Interviewer: A lone tryptophan marks this site, set among helices rich in arginine. The target is a DUF6306 domain-containing protein from an unclassified Sphingomonas, possibly just one domain of it.

The target sequence is MSARDDLLASLNELLEAERAGARVALDALKDAVSTKAEHLLRDVRADESRWCAMLSHHIARLGGQPSRQTGAFHGKAMAIADPIARLAFLNRGQAWVVRRLEALMPGVADDDALRGDLQAMWDSHRVNIGRTEDFLTTLKQPADQSK

The starting design, a 74-residue minibinder, is MSKDRKEIIKDVREFVIEKAEEFESGKISSAFKFYDLIPKKIEEDFDLEEVNKLFDLLTYGNGYEDLLEYLRKQ

This is the structural model for those sequences.
């Protein structure tokens, strides 16, 4: 039927989103507001590149063709001039990936390797979302105004 | 980094080949575990400009194949 085709389409959608996020994290390094923001962006960039490789591996293993496209998120994010607002927008993109993984996971119960990898991807995104939220909260409410 | 670029390339290439063989043989049973090792190794050994180029090969390539091809030609 089309269950396999639906799975491959979902994995390609995630791949395209991760490519966009990886590119945003890379491009945002040019105007990172601090060393802490730079480290966060590099970590997100590295993670999203890893997830792209993992996704393309499974798409090919399942007989699909990995997409050659980058998701539209990149253009939307880079249109945001303020680096702080852009980082918050990137984080909302990562939250979108978490929701898509949650929707996908029930359908992959019979593929232990893929399910385990998608679970690790889910775990990693939640960690990075929290790191980014903590960083952004610090910027919004500096008690000493950076002395 | 105390190593020159050619030495770093050789070390990373050998690392990727070793881990790919372990992944293909099942000694590393999870694609996540395999693909977690490669960005960590790249970040340890290369400067930012090279890291970004190598990450593009993972981001836009097919698994590790484009990265390994690049490393072999260096």
């Amino acid at each position: 039927m089309s269950a396999r085709d639906d799975l491959l389409a979902s994995l390609n959608e995630l791949l395209e989103a991760e490519r966009a996020g990886a590119r945003v994290a890379l491009d945002a390094l040019k105007d990172a507001v601090s060393t802490k923001a730079e480290h966060l962006l590099r970590d997100v960039r590295a993670d999203e590149s890893r997830w792209c490789a993992m996704l393309s591996h499974h798409i090919a293993r399942l007989g699909g063709q990995p997409s050659r496209q980058t998701g539209a998120f990149h253009g939307k994010a880079m249109a945001i001039a303020d680096p702080i607002a852009r980082l918050a927008f990137l984080n909302r993109g990562q939250a979108w990936v978490v929701r898509r993984l949650e929707a996908l996971m029930p359908g992959v119960a019979d593929d232990d390797a893929l399910r385990g990898d998608l679970q690790a991807m889910w775990d990693s995104h939640r960690v990075n979302i929290g790191r980014t939220e903590d960083f952004l909260t610090t910027l919004k409410q500096p008690a000493d105004q950076s002395k | 980094m105390s190593k020159d670029r050619k030495e770093i390339i050789k070390d990373v290439r050998e690392f990727v080949i070793e881990k790919a063989e372990e992944f293909e043989s099942g000694k590393i049973s999870s694609a996540f575990k395999f693909y977690d090792l490669i960005p960590k190794k790249i970040e340890e050994d290369f400067d930012l400009e090279e890291v970004n180029k190598l990450f593009d090969l993972l981001t836009y390539g097919n698994g590790y194949e484009d990265l390994l091809e690049y490393l072999r030609k260096q």

How do they meet?

Designer: The structures are computed, and every verdict on binding is a prediction too, with nothing measured. The binder's second helix lies across the target's R50, A53 and that tryptophan, W51, while its third runs past R42, R45 and R19. Each round makes swaps in the parent, the best binder so far.

Interviewer: My colleague thinks L58->V binds more poorly than the parent. Is that true?

Designer: Yes, the prediction agrees. L58, on the binder's third helix, rests against the target's A53. The shorter valine only grazes A53 and S49, and the binder's P39 loses contact with the target's R50. Leucine's reach probably matters opposite so small a residue.

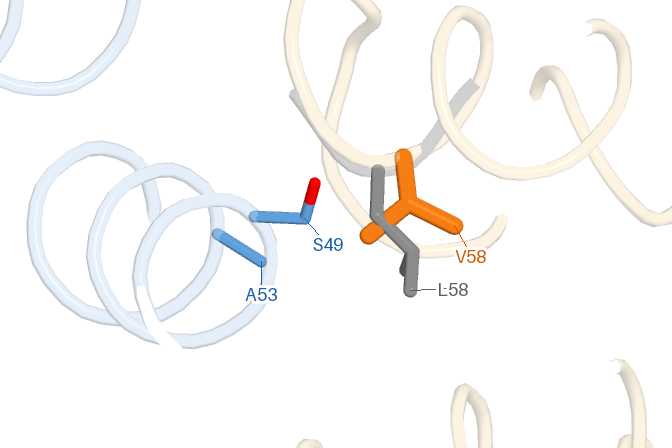
L58->V near the target's S49 and A53, with the old side chain gray, the new one orange and target residues blue. Throughout, dashed lines are the polar contacts of just the one model drawn; some don't hold up in repeat predictions, and the text doesn't count them.

Interviewer: Is D36->N expected to keep, gain or lose binding?

Designer: Likely to gain, and it becomes the parent. On the second helix, a salt bridge to the target's R50 gives way to a hydrogen bond. A neutral amide may be cheaper to take out of water, though the contacts alone don't explain the gain.

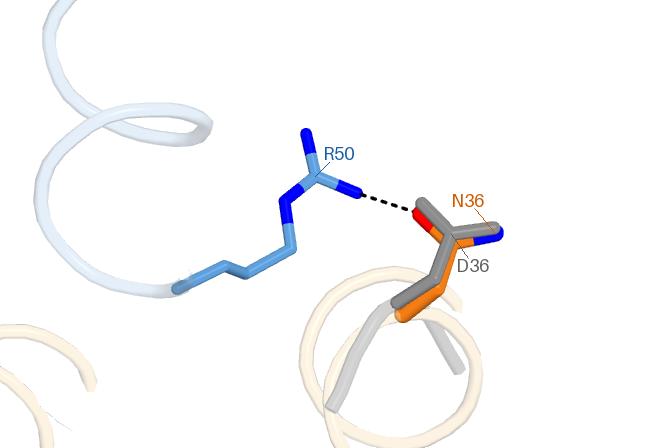
D36->N beside the target's R50.

Interviewer: Which way does F23->E shift affinity?

Designer: Downward, in the prediction. F23 reaches from the first helix to the target's H57, whereas glutamate finds no lasting partner. The binder shifts, picking up contacts along its third helix, but its A31 leaves H57 and its F32 loses the target's W51 and a backbone hydrogen bond to D117. The ring seems to steady this end.

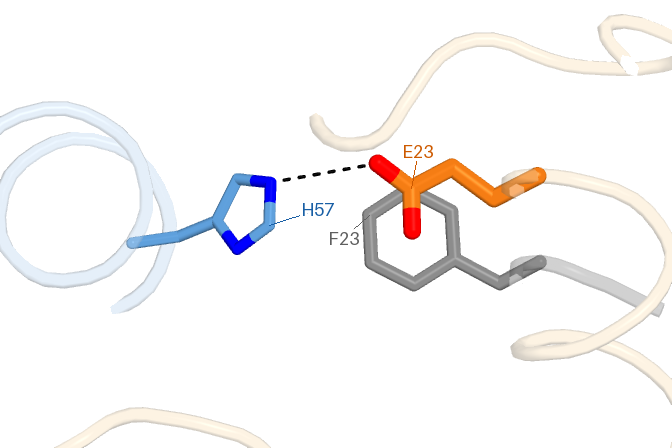
F23->E beside the target's H57.

Interviewer: Would F32->V make the binder worse or better?

Designer: Neither, as modelled, so F32 stays. Early in the second helix, valine retains the packing against the target's W51, D117 and A120 and the backbone bond to D117, while the binder's A31 gains the target's M54. A smaller hydrophobic group apparently suffices.

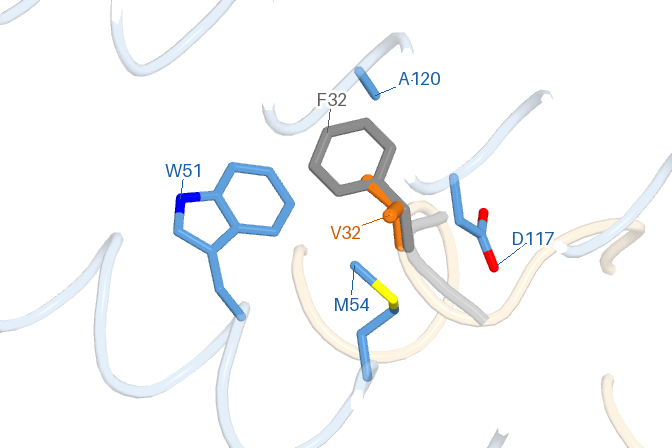
F32->V among the target's W51, M54, D117 and A120.

Interviewer: What does F55->V do to binding?

Designer: Decline, and the predicted drop is large. The third-helix ring covers the target's R45 and A46, but valine reaches only R45. The binder's L58 also loses the target's A53, and a new hydrogen bond from its Y60 to the target's R23 doesn't compensate. Valine is probably too short, and its early branching suits helices poorly.

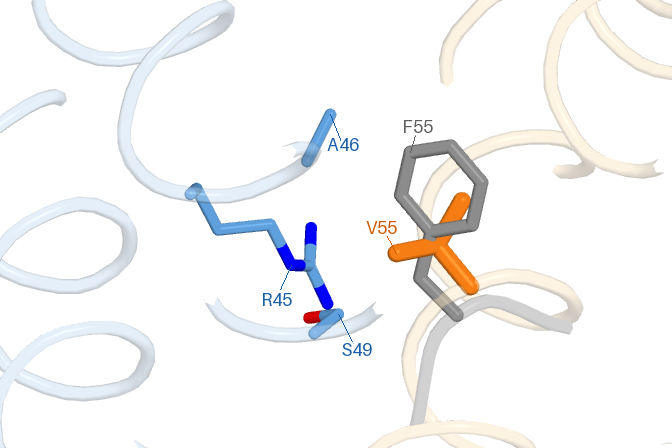
F55->V near the target's R45, A46 and S49.

Interviewer: Your call on N52->I: keep, cut or indifferent?

Designer: Cut, as predicted binding falls sharply. N52, on the third helix, hydrogen-bonds to the target's R45. With isoleucine the binder has no reliable placement, so there are no new contacts to read. A branched, greasy group may be a poor neighbor for that arginine.

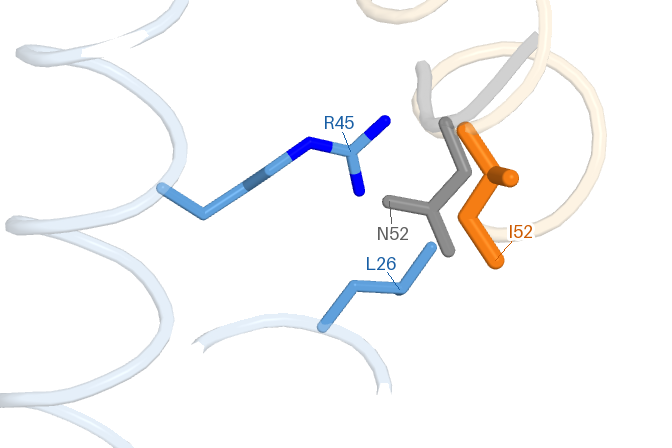
N52->I near the target's L26 and R45.

Interviewer: Is my colleague right that D56->G weakens binding?

Designer: Yes, it is predicted to. The third-helix aspartate forms a salt bridge with the target's R45, which glycine hardly reaches, and the binder's T59 slips off the target's C52. Both the lost charge pair and a more flexible helix could contribute.

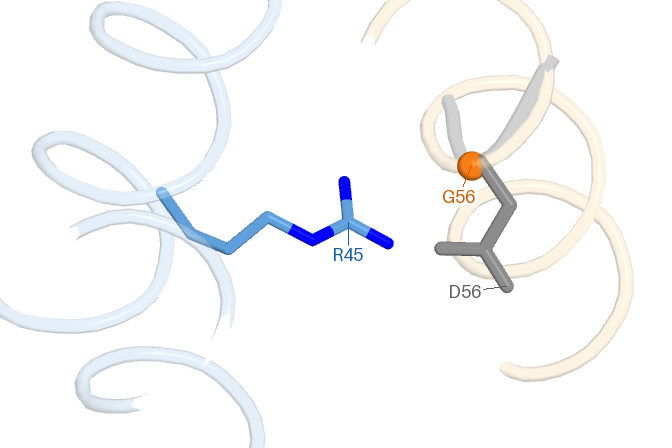
D56->G beside the target's R45.

Interviewer: Should L48->F/F55->Q keep, gain or lose binding?

Designer: A gain is expected, and both swaps carry forward. On the third helix, L48 only brushes the target's R42, while phenylalanine lies against both R42 and L29. Q55 trades the old ring's A46 contact for S49 and adds a hydrogen bond to R45, which it still leans on. The binder's T59 loses its links to the target's S49 and C52. This round can't divide the credit between the swaps.

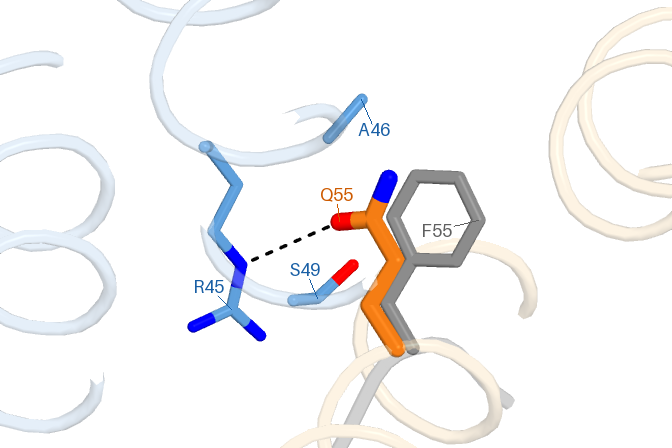
F55->Q near the target's R45, A46 and S49.

Interviewer: In which direction does P39->I move affinity?

Designer: Upward, by prediction, giving a new parent. Proline sits against the target's R50, and isoleucine merely skims A46, S49 and R50, so contacts don't account for it. Proline can't donate a helical backbone hydrogen bond, and removing it may settle the second helix.

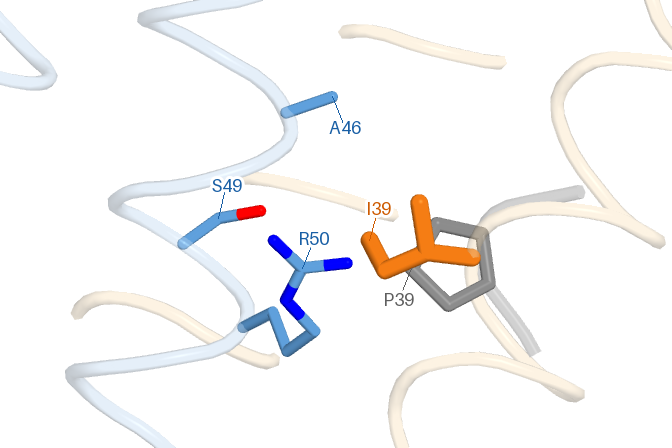
P39->I near the target's A46, S49 and R50.

Interviewer: Would F32->Y be better or worse?

Designer: Neither, in the prediction, and the parent stands. Both rings nestle against the target's R50, W51, D117 and A120 and keep the backbone bond to D117. The added hydroxyl finds no evident job.

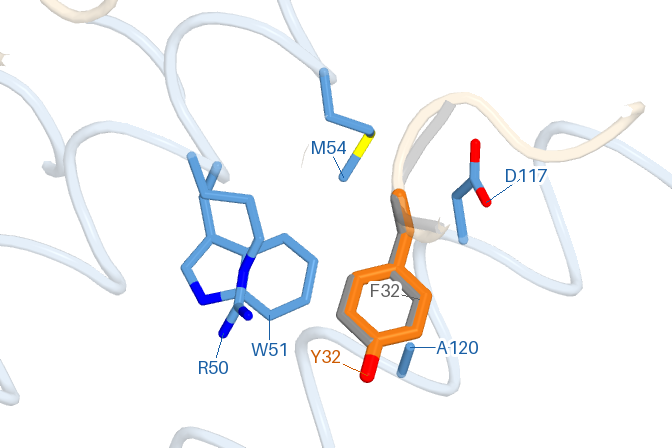
F32->Y among the target's R50, W51, M54, D117 and A120.

Interviewer: A verdict on Y35->M/F48->W?

Designer: Decline, predicted to be steep. On the second helix, methionine keeps tyrosine's contact with the target's A53 and adds R50. Tryptophan meets the target's L29 and R42 just as phenylalanine does, and the binder's N52 gains a hydrogen bond to R45. Nothing there explains the loss, and either swap could be responsible.

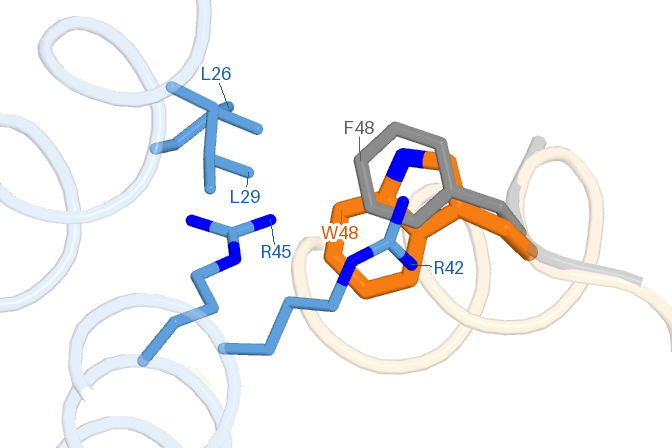
F48->W near the target's L26, L29, R42 and R45.

Interviewer: Keep, cut or indifferent on Q55->F?

Designer: Indifferent, with predicted binding flat, so Q55 stays. In this parent both residues cover the target's R45, A46 and S49. The ring gives up the hydrogen bond to R45, while the binder's T59 regains the target's S49 and C52. That tie suggests L48->F supplies the gain in the earlier pair.

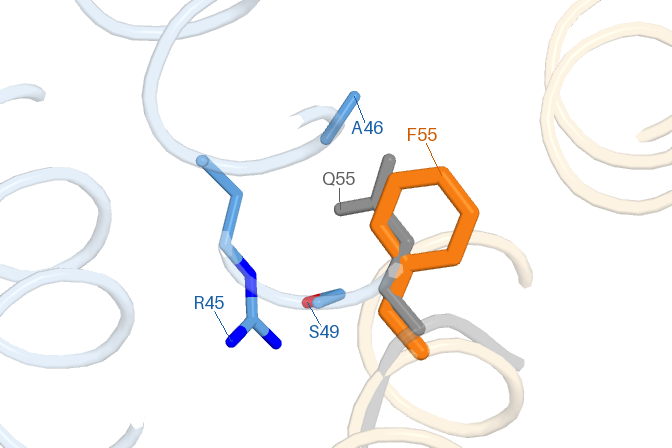
Q55->F near the target's R45, A46 and S49.

Interviewer: My colleague expects A31->H/N52->L to bind more poorly. Do you?

Designer: Yes, far more poorly, by prediction. The second helix's A31 tucks against the target's M54 and H57, with a backbone bond to D117, and the binder's N52 has one to R45. The variant yields no trustworthy arrangement. Histidine may crowd a tight spot, or leucine may share isoleucine's trouble, but the two can't be separated.

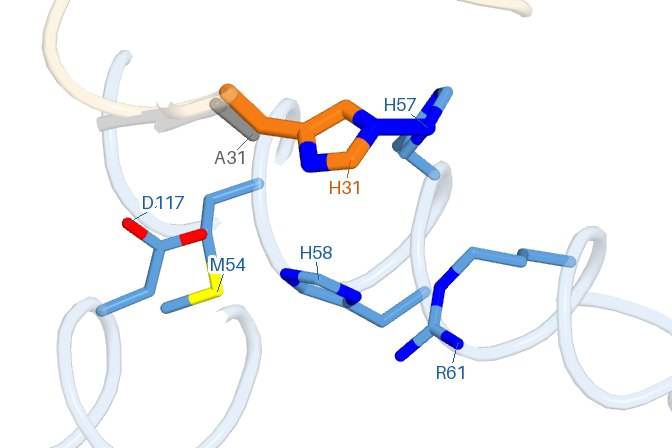
A31->H near the target's M54, H57, H58, R61 and D117.

Interviewer: Does I39->E keep, gain or lose binding?

Designer: It likely keeps it, and I39 remains. Glutamate replaces faint contacts with packing on the target's A46 and a hydrogen bond to S49, for no net benefit. Such different residues performing alike fits the idea that removing proline is what counts.

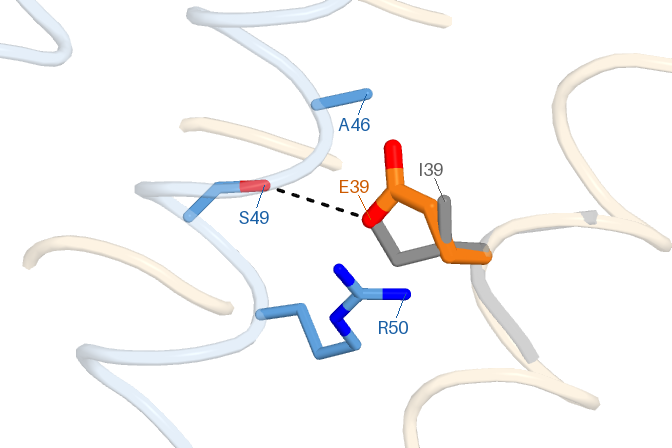
I39->E near the target's A46, S49 and R50.

Interviewer: Where does N52->Q/D56->G send affinity?

Designer: Neither way, as computed, so neither swap is adopted. Glutamine keeps the backbone bond to the target's R45, adds another hydrogen bond to it and reaches L26. Glycine forfeits the salt bridge, and the binder's Q55 loses its R45 bond and S49 contact. Glutamine may offset glycine's cost, though the parent has changed since glycine's solo round.

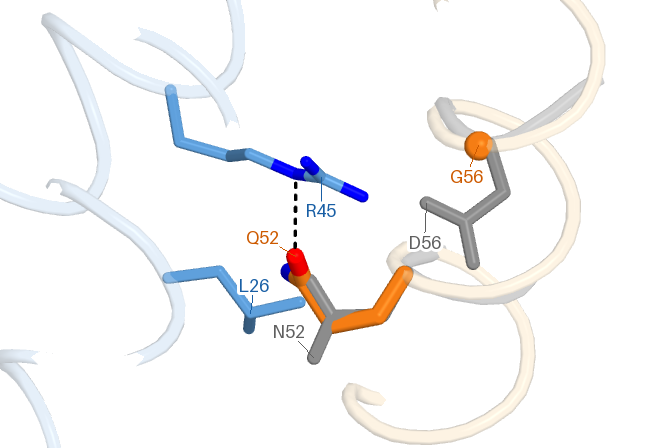
N52->Q/D56->G near the target's L26 and R45.

Interviewer: Would Y35->V help or hurt?

Designer: It hurts badly in the prediction. Valine still meets the target's A53 and adds R50, and the binder's T59 gains a hydrogen bond to S49, so lost contacts aren't the explanation. Both variants lacking this tyrosine fare much worse, hinting that the ring fills space or braces the binder's own helices.

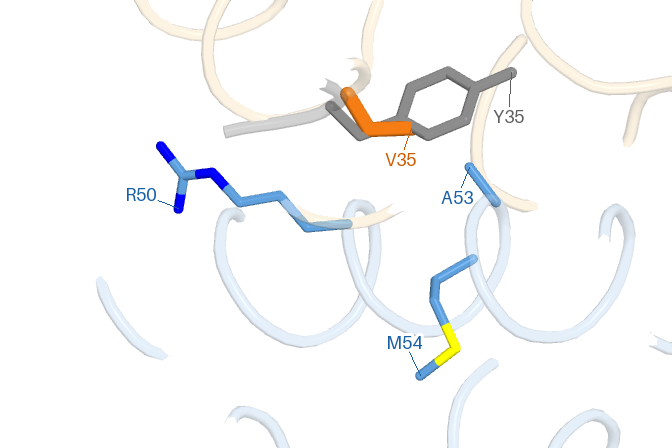
Y35->V near the target's R50, A53 and M54.

Interviewer: And D56->T?

Designer: Unchanged, as predicted, leaving D56 in place. Threonine replaces the salt bridge to the target's R45 with a hydrogen bond, and the binder's N52 adds another. A polar partner for that arginine seems enough, even without charge.

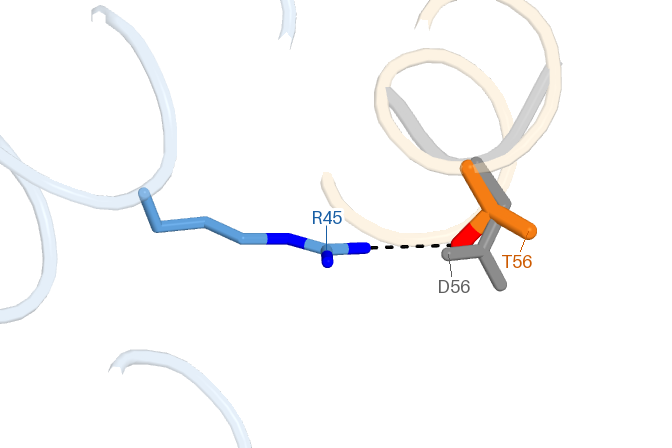
D56->T beside the target's R45.

Interviewer: What's your call on N52->E?

Designer: Indifferent, since modelled binding is level, and N52 stays. Glutamate preserves the backbone bond to the target's R45 and reaches L26, while the binder's T59 bonds to S49. The position seems to accept polar residues that branch farther from the backbone than isoleucine.

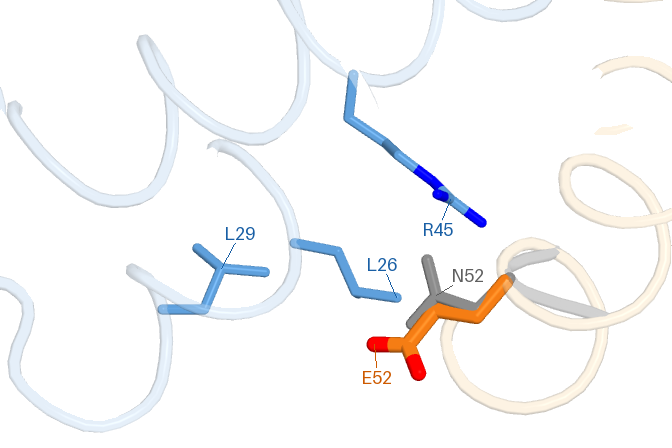
N52->E near the target's L26, L29 and R45.

Interviewer: My colleague suspects E43->D binds more poorly. Is that so?

Designer: No, predicted binding is comparable, and the parent holds. E43, on the second helix, scarcely reaches the target's R42 and A46, and the shorter aspartate makes no lasting contact. There seems little to lose at this edge.

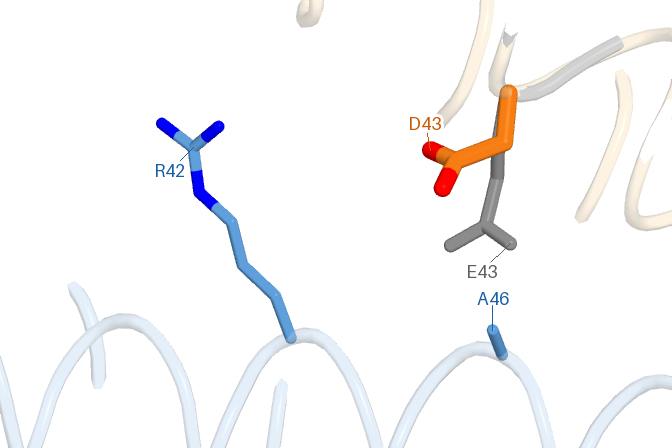
E43->D near the target's R42 and A46.

Interviewer: Which design comes out best overall?

Designer: The one carrying D36->N/P39->I/L48->F/F55->Q. It is predicted to bind far better than the start, with a confidently modelled interface.

Its sequence is MSKDRKEIIKDVREFVIEKAEEFESGKISSAFKFYNLIIKKIEEDFDFEEVNKLQDLLTYGNGYEDLLEYLRKQ

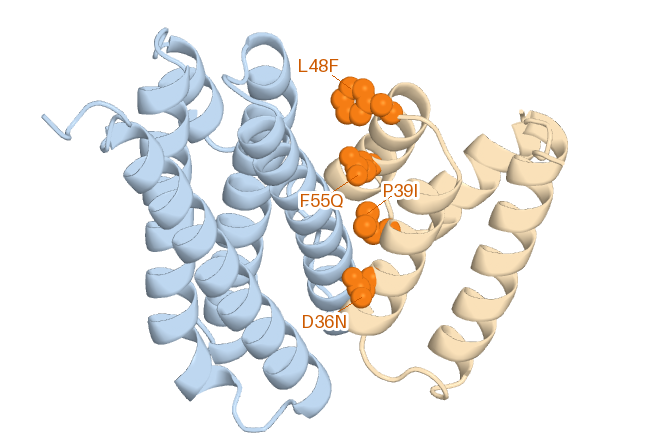
The final complex, with the target pale blue, the binder pale orange and side chains that differ from the start as orange spheres.

Interviewer: So what does this target want from a binder?

Designer: At one end, the predictions favor F23 against the target's H57, and a hydrophobic residue at binder position 32, ring or valine, against W51 and A120. The binder's S30, A31 and F32 all hydrogen-bond to the target's D117. In the middle, they favor Y35 and L58 over the target's A53, neutral N36 beside its R50, and isoleucine or glutamate at binder position 39.

Along the third helix, they favor F48 against the target's L29 and R42, and a cluster around its R45: polar residues at binder positions 52 and 56, with glutamine or phenylalanine at 55. The binder's T59 and Y60 meet the target's R19, though no swap tests them.

The predictions argue against valine at binder positions 35, 55 and 58, glutamate at 23, proline at 39, isoleucine at 52 and glycine alone at 56. Histidine at 31, methionine at 35, tryptophan at 48 and leucine at 52 are suspect, but appear only in pairs.